# A nanobody against a Pseudoalteromonas hydroxylase domain protein

The target is an aspartyl/asparaginyl/proline hydroxylase domain-containing protein from Pseudoalteromonas.

Target sequence: MCYFDGKIRQLTTVPDSIFEPLYKKVQLSSTKWDSINSAKPNNFQCFHSTEHIVFQFPKNLDNHLESYYTHQWENWKMTIQPLIDHVIKVYNYHNGRTARIMLAKLLPHSHIDLHIDQHVSADIPHKIHIPIITNKEVLFIEEDKGFHLSPKIAYEVNNKIMHGVINKSDQARIHLIFDFFDSP

Starting nanobody, numbered sequentially along the chain: QVQLVESGGGLVQAGGSLRLSCAASGSIFRIYDMGWYRQAPGKQRELVAVIDTDGETYYADSVEGRSTISSDNAKNTVYLQLSSLKPEDTAVYYCNAEKAILRSGDADFHYWGQGTQVTVSS

Co-folded model of the target and the binder:
């Protein structure tokens, strides 16, 4: 078994020297998020609760073994790759690879409904969260329990059971999320 | 459902030039960043060039100074001009459409064409 059967597992802490460059870059990116929004029809809050900047994505959602890096990755890899390299050491895999890398924003007063991830590319990899910007009014829900995930800590979350997220705060929550597996 | 169709590939001698075209089935350039990727046998698919929704262009280091990406919004077509071609540029070239921001409720992050072969002989 290459994944745990619990709800949420703390993996490791992230040193400030690795965390702070990404934190600062995320804070500076807020105008880019706003600029992209103006290119679409009027956003009503009832139409979406999350926004993602995608750096790596499966070519086909049925196959976690084949992915590609988006053009956004070139701008962000110098700040993101060190965090990934630090965190994945806890797995001690011979041929560890990522299948998906993204920044995920959950809007203020928003939620992600309880669900189980359905596609193959989400089933096999470990799903890892590193909170970048968050607060105590943000709860990650696994079945019937809520957890607050703290900044500068990497967590493995179980996306194979019913899970969701609630943000009751006036602030957006931003996590770095990546999917990680041992390649055959 | 968006369809992307590449054309303009073929056999060319080293030092030559090619212009690849990608016709999109709809008016999508305000929503999607348009790009070209390539994949040689046994290698990962890699970025070549992108033109974003604001018209800003980005190039991989391997083609910087030897490539130009452009769009014709009236024709829903994106072009990649390659010059000073080398044998290592031999690959299948894919047109791609990607969202800069993926939102909840969005059905698709990306679309891919079927690819066009470029072969550079020495």
């Amino acid at each position: 078994m290459c994944y745990f059967d619990g709800k949420i597992r703390q993996l490791t802490t992230v040193p400030d020297s690795i965390f702070e460059p990404l934190y600062k870059k995320v804070q500076l990116s807020s105008t880019k998020w706003d600029s992209i929004n103006s290119a679409k029809p009027n956003n009503f809050q009832c139409f979406h609760s999350t926004e993602h900047i995608v750096f790596q994505f499966p070519k086909n959602l049925d196959n976690h073994l084949e992915s590609y890096y988006t053009h956004q990755w070139e701008n962000w890899k110098m700040t993101i790759q060190p965090l990934i390299d630090h965190v994945i050491k806890v797995y001690n895999y011979h041929n560890g690879r990522t299948a998906r890398i993204m920044l995920a924003k959950l809007l203020p007063h928003s939620h992600i409904d309880l669900h189980i991830d359905q596609h193959v590319s989400a089933d096999i990899p470990h799903k890892i969260h590193i909170p970048i910007i968050t607060n105590k009014e943000v709860l990650f829900i696994e079945e019937d329990k809520g957890f607050h995930l703290s900044p500068k800590i990497a967590y493995e979350v179980n996306n194979k059971i019913m899970h969701g997220v609630i943000n009751k705060s006036d602030q957006a929550r931003i996590h770095l999320i990546f999917d990680f597996f041992d390649s055959p | 459902q968006v369809q992307l169709v590449e054309s303009g590939g073929g056999l060319v001698q080293a030092g030559g030039s090619l212009r690849l075209s990608c016709a999109a089935s709809g008016s999508i350039f305000r929503i999607y960043d348009m790009g070209w990727y390539r994949q040689a046998p046994g290698k990962q698919r890699e970025l070549v060039a992108v033109i974003d929704t604001d018209g800003e262009t980005y190039y991989a280091d391997s083609v910087e100074g030897r490539s130009t990406i452009s769009s014709d919004n009236a024709k829903n077509t994106v072009y990649l001009q390659l010059s000073s071609l080398k044998p290592e540029d031999t690959a299948v070239y894919y047109c791609n459409a990607e969202k800069a921001i993926l939102r909840s409720g969005d059905a698709d992050f990306h679309y891919w064409g079927q690819g066009t072969q470029v072969t550079v002989s020495s």

Every structure and every statement about binding here comes from a computed prediction, not a measurement.

## The CDR3 loop

For the Asp108Ala mutant, the predicted binding affinity improves. Position 108, in the binder's CDR3, makes no lasting contact with the target as either aspartate or alanine, so the contacts do not explain the gain. Removing a negative charge may affect how the loop settles. This mutant becomes the template, the design on which further substitutions are made.

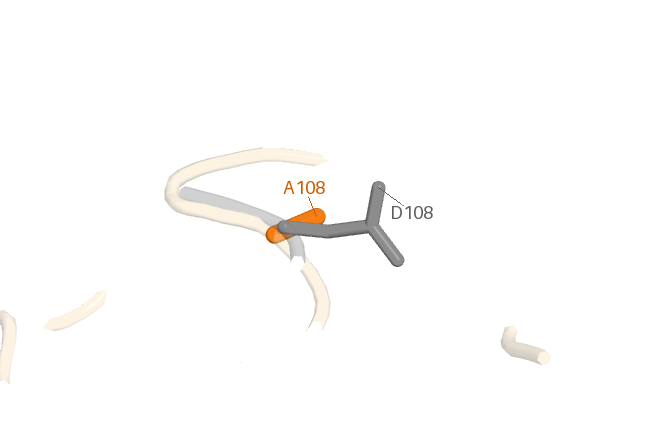
Asp108Ala, with the old side chain in gray and the new one in orange; target residues, blue in these close-ups, are too distant to be drawn here. Only one of the repeated predictions is pictured each time, with dashes for its possible hydrogen bonds; the text counts only contacts that most of the models share.

Ala100Val is a large step down from the template in predicted binding. The binder's Ala100, also in CDR3, only grazes the target's His52, Ile53 and Gln72, and with valine there the model cannot place the nanobody with confidence. Valine branches right next to the backbone, so it may crowd this spot or distort the loop. The template keeps alanine.

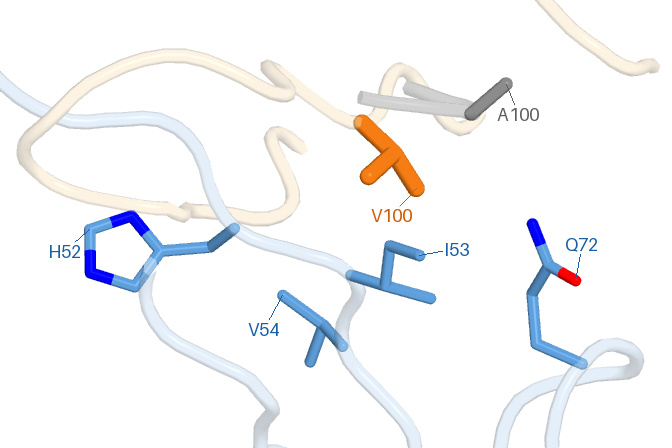
Ala100Val laid onto the template's pose, with target residues His52, Ile53, Val54 and Gln72.

Under Ser104His, the modelled affinity falls sharply. The binder's Ser104 rests against the target's His48, hydrogen-bonds to the backbone of Ser49 and Thr50, and pairs its own backbone with that of Thr50. Histidine retains only the backbone pairing. Elsewhere, the binder's Arg103 comes away from the target's His48, and its His110 from Lys59. A short hydroxyl side chain can reach main-chain atoms at close quarters, which a bulky ring probably cannot do here. Serine stays.

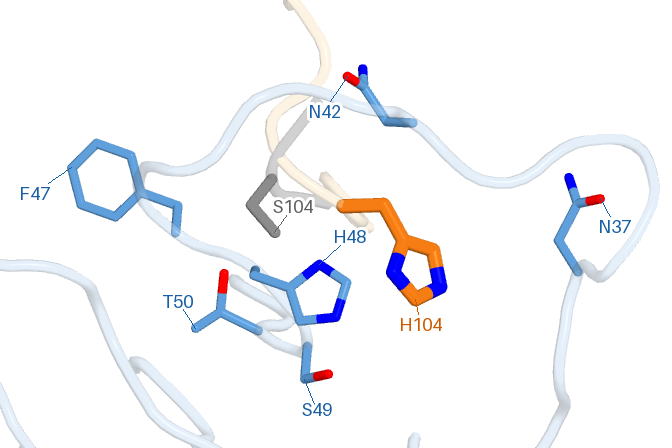
Ser104His, with target residues including Phe47, His48, Ser49 and Thr50.

## Around the target's Tyr68 and His71

For the Asp33His/His110Tyr mutant, the predicted affinity declines steeply. In the template, Asp33 of CDR1 lies against the target's His71 and hydrogen-bonds to it. His110 of CDR3 sits on the target's Phe57, Lys59 and Tyr68, with a hydrogen bond to Tyr68. The double mutant has no reliable docked arrangement, and this result alone cannot say which substitution is responsible. Neither is carried forward.

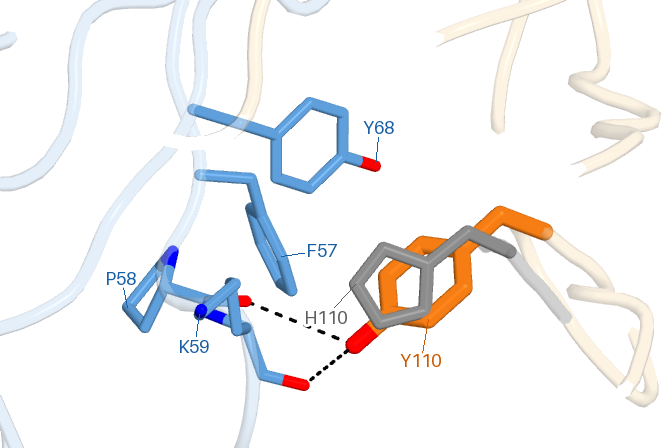
The His110Tyr substitution, with target residues Phe57, Pro58, Lys59 and Tyr68.

Asp33His on its own is also a major regression from the template in predicted binding. Again no dependable complex emerges. Aspartate is a compact hydrogen-bond acceptor that suits the target's His71, whereas a second histidine is larger and lacks the negative charge, and either difference could matter. This substitution is enough to account for the double mutant's decline, which leaves the effect of His110Tyr unknown. Asp33 remains.

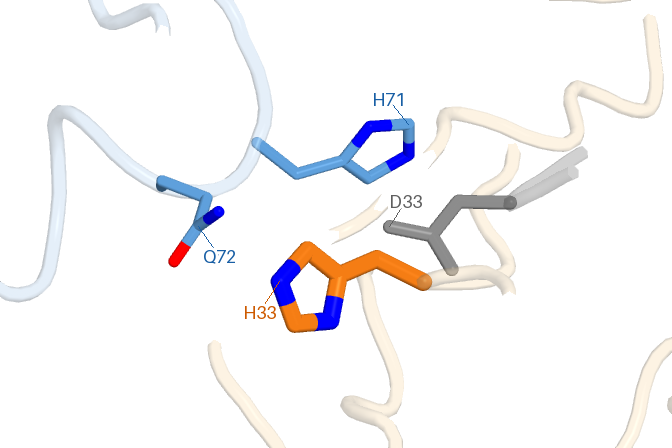
Asp33His, with target residues His71 and Gln72.

## CDR3 along the target's strands

Under Arg103Glu, the expected affinity drops a long way. The binder's Arg103 lies against the target's His48 and Glu51 and forms a salt bridge with Glu51, although it also sits near the positive Lys40. With glutamate, the binding mode becomes uncertain. Reversing the charge would put one carboxylate beside another, and any attraction to Lys40 apparently does not compensate. The template keeps arginine.

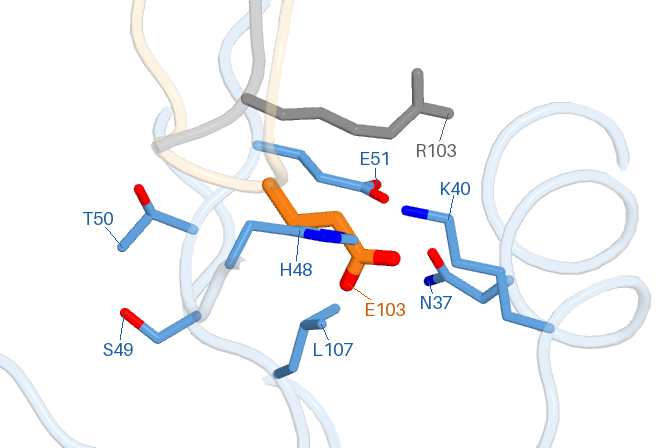
Arg103Glu laid onto the template's pose, with target residues including Lys40, His48 and Glu51.

For the Leu102Thr mutant, the computed affinity declines heavily. The binder's Leu102 pairs its backbone with that of the target's His52 and rests its side chain on Val54. Threonine yields no trustworthy pose. It has the same backbone groups to offer, so the likely problem is its short, branched, polar side chain, which may cover the hydrophobic surface less well or alter the loop's shape. Leucine is retained.

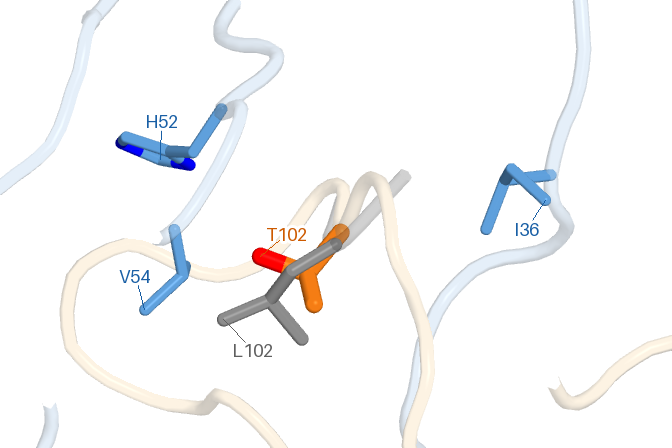
Leu102Thr, with target residues Ile36, His52 and Val54.

Phe109Leu falls far behind the template in predicted binding. The binder's Phe109 lies across the target's Val54, Phe57 and Thr70, and the leucine mutant cannot be docked convincingly. Since leucine is also hydrophobic, this patch seems to need more than a nonpolar group, probably the breadth and flatness of an aromatic ring. Phe109 stays.

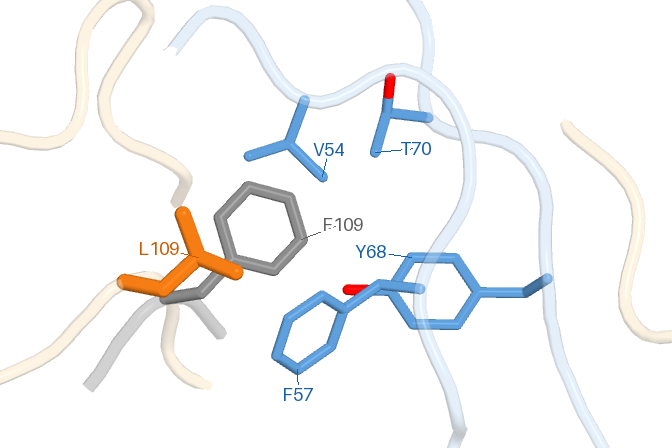
Phe109Leu, with target residues Val54, Phe57, Tyr68 and Thr70.

Under Ser104Arg, the modelled affinity moves downward. Serine's hydrogen bonds to the target's Ser49 and Thr50 disappear, including the backbone pairing, and arginine merely brushes Cys46, Phe47, His48 and Thr50. The decline is smaller than with histidine, a difference the contacts do not explain. Both results suggest that this position suits a small side chain able to bond to the target's backbone, and the template is unchanged.

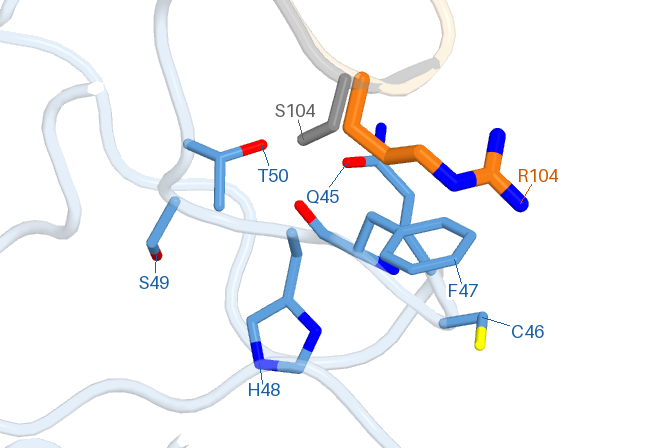
Ser104Arg, with target residues including Cys46, Phe47, His48, Ser49 and Thr50.

For the Ala107Ile mutant, the predicted affinity improves. Neither residue at this CDR3 position holds a contact with the target, and the differences appear elsewhere. The binder's Gln39 gains a hydrogen bond to the target's Lys59, its His110 bonds to the backbone of Lys59, and its Tyr58 settles against His71. Meanwhile, the binder's Glu98 stops packing against the target's Tyr68. The larger side chain may act indirectly, by shaping the loop and adjusting how the nanobody sits. This mutant becomes the template, carrying Ala107Ile/Asp108Ala.

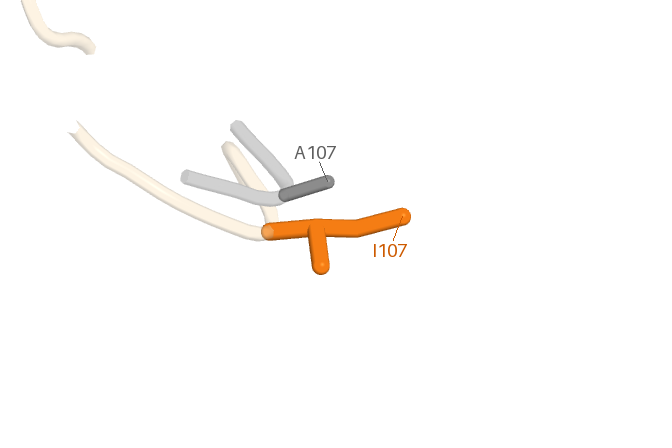
Ala107Ile, with no target residue near enough to be drawn.

Leu102Asn/Arg103Tyr is a large regression from the new template in predicted binding. In the template, the backbone of Leu102 hydrogen-bonds to the target's His52, while Arg103 lies on His48 and forms its salt bridge with Glu51. The mutant has no well-defined placement. It makes position 102 polar and removes the positive charge at 103. Either change could be costly, judging by the earlier substitutions at these positions, but their effects cannot be separated. Both are dropped.

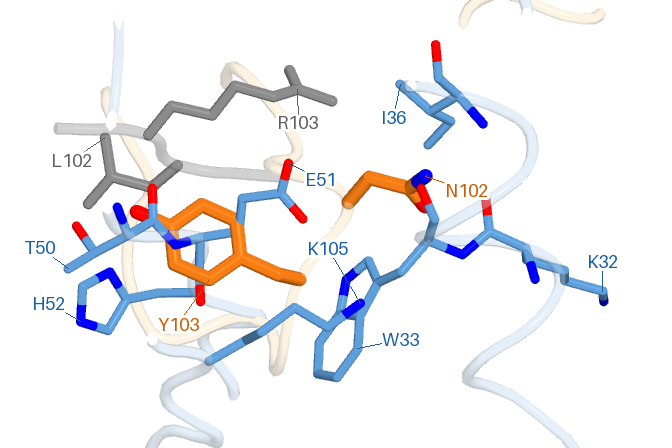
Leu102Asn/Arg103Tyr laid onto the template's pose, with target residues including Trp33, Thr50, Glu51 and His52.

Under Leu102Phe, the expected affinity barely moves. Phenylalanine preserves the hydrogen bonds that leucine's backbone makes to the target's His52 and adds no new contact. Read alongside the threonine and asparagine mutants, this suggests that a sizeable hydrophobic side chain supports the backbone pairing, with no advantage to a ring. The template keeps leucine.

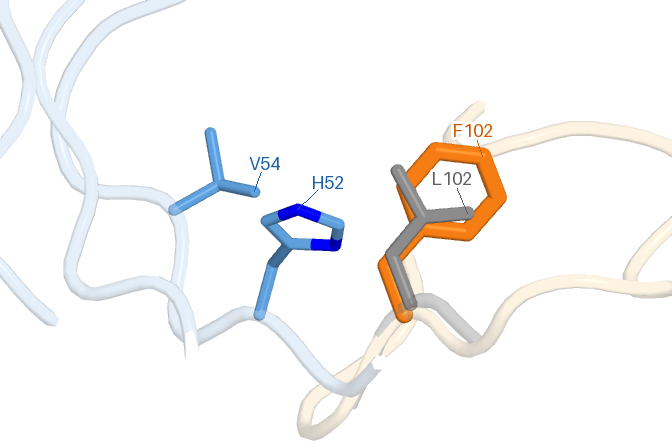
Leu102Phe, with target residues His52 and Val54.

## CDR1 and the base of CDR3

For the Arg30Ser mutant, the computed affinity declines sharply. Position 30 in the binder's CDR1 has no persistent target contact before or after the substitution. Two hydrogen bonds are lost elsewhere, one from the binder's Gln39 to the target's Lys59 and one from the backbone of its Ser104 to Thr50. Arginine may help to organize the binder's loops, but the contacts give no direct reason for so large a loss. Arg30 stays.

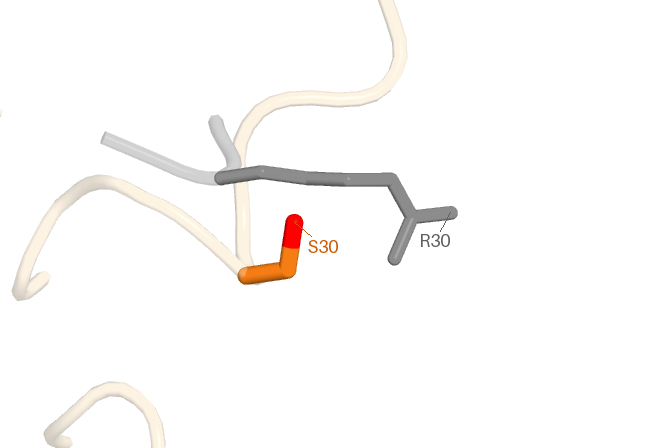
Arg30Ser, with no target residue within drawing range.

Ile31Thr/His110Val improves on the template in predicted binding. Position 31 in CDR1 stays clear of the target with either side chain. The binder's His110 rests on the target's Phe57, Lys59 and Tyr68 and hydrogen-bonds to Tyr68 and the backbone of Lys59, whereas valine keeps only the contact with Phe57.

Other contacts shift as well. The binder's framework Tyr37 now lies against the target's His71 and hydrogen-bonds to the backbone of Tyr69 and His71. The binder loses the packing of Asp33 on His71 and of Ile101 on Ile53, along with a hydrogen bond from the backbone of Ala100 to Gln72. The nanobody may be reseating in a way that favors its framework contacts, but neither substitution is tested alone, so the credit belongs to the pair. Both enter the template.

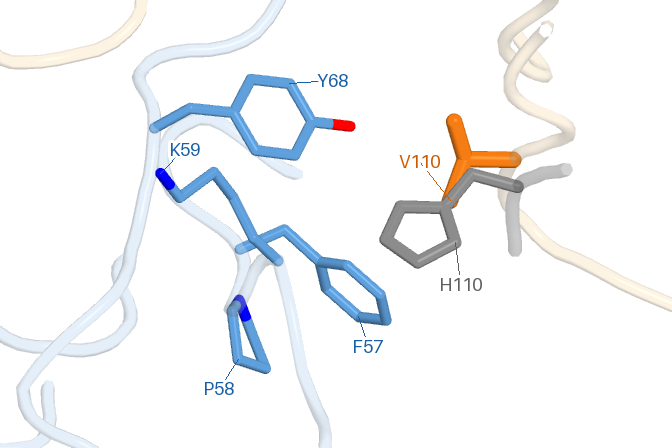
The His110Val substitution, with target residues Phe57, Pro58, Lys59 and Tyr68.

Under Gly35Gln, the modelled affinity falls steeply. Gly35, at the end of the binder's CDR1, makes only glancing contact with the target's His71, and glutamine leaves the model without a credible complex. The absence of a side chain probably leaves room for His71 among the surrounding binder residues, and glutamine would intrude on that space. Glycine is kept.

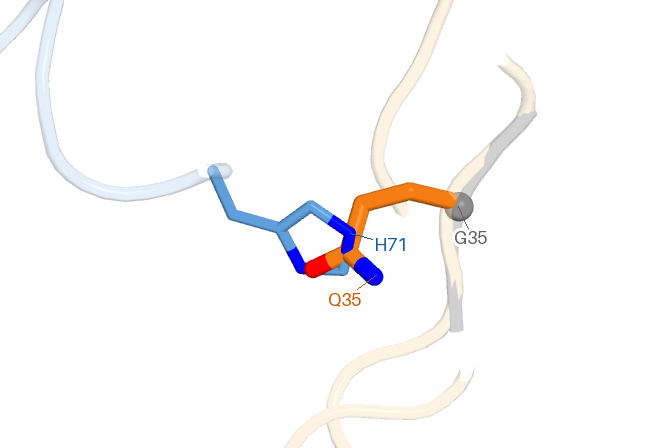
Gly35Gln laid onto the template's pose, with target residue His71.

## What the target wants from a binder

The best design carries Ile31Thr/Ala107Ile/Asp108Ala/His110Val. It is predicted to bind far better than the starting nanobody, and its interface is modelled with confidence.

Its sequence is: QVQLVESGGGLVQAGGSLRLSCAASGSIFRTYDMGWYRQAPGKQRELVAVIDTDGETYYADSVEGRSTISSDNAKNTVYLQLSSLKPEDTAVYYCNAEKAILRSGDIAFVYWGQGTQVTVSS

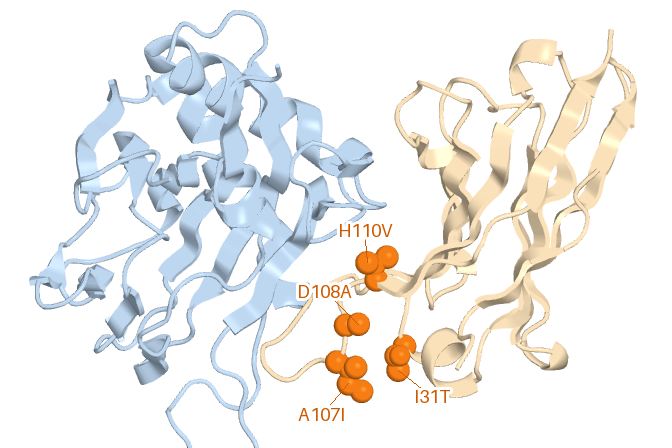
The whole complex, with the target in pale blue, the binder in pale orange and the side chains that differ from the start as orange spheres.

The predictions favor a CDR3 that runs along the target's strand, pairing backbone to backbone at binder positions 102 and 104 with His52 and Thr50. They favor leucine or phenylalanine at 102, a small serine at 104, and arginine at 103 to meet the target's Glu51. Flanking this stretch, the binder's Ile101 rests on the target's Lys32, Trp33 and Glu51, and the ring of Phe109 covers Val54, Phe57 and Thr70. Valine at 110, paired with Thr31, serves against Phe57 without histidine's hydrogen bonds.

The other modelled anchor is the target's segment from Tyr68 to His71. The binder's Tyr37, Leu47, Val50, Asn96 and Glu98 gather around His71, while Tyr37, Glu98 and Trp112 meet Tyr68, and Gln39 bonds to Lys59 nearby. None of these binder residues is varied, so their importance is inferred from structure alone.

The predictions argue against added bulk at binder positions 35, 100 and 104, a small polar residue at 102, a negative charge at 103, loss of the ring at 109, and histidine in place of Asp33. They also favor keeping Arg30 and choosing Ile107 and Ala108. None of those three holds a target contact, so positions outside the contact surface deserve attention too.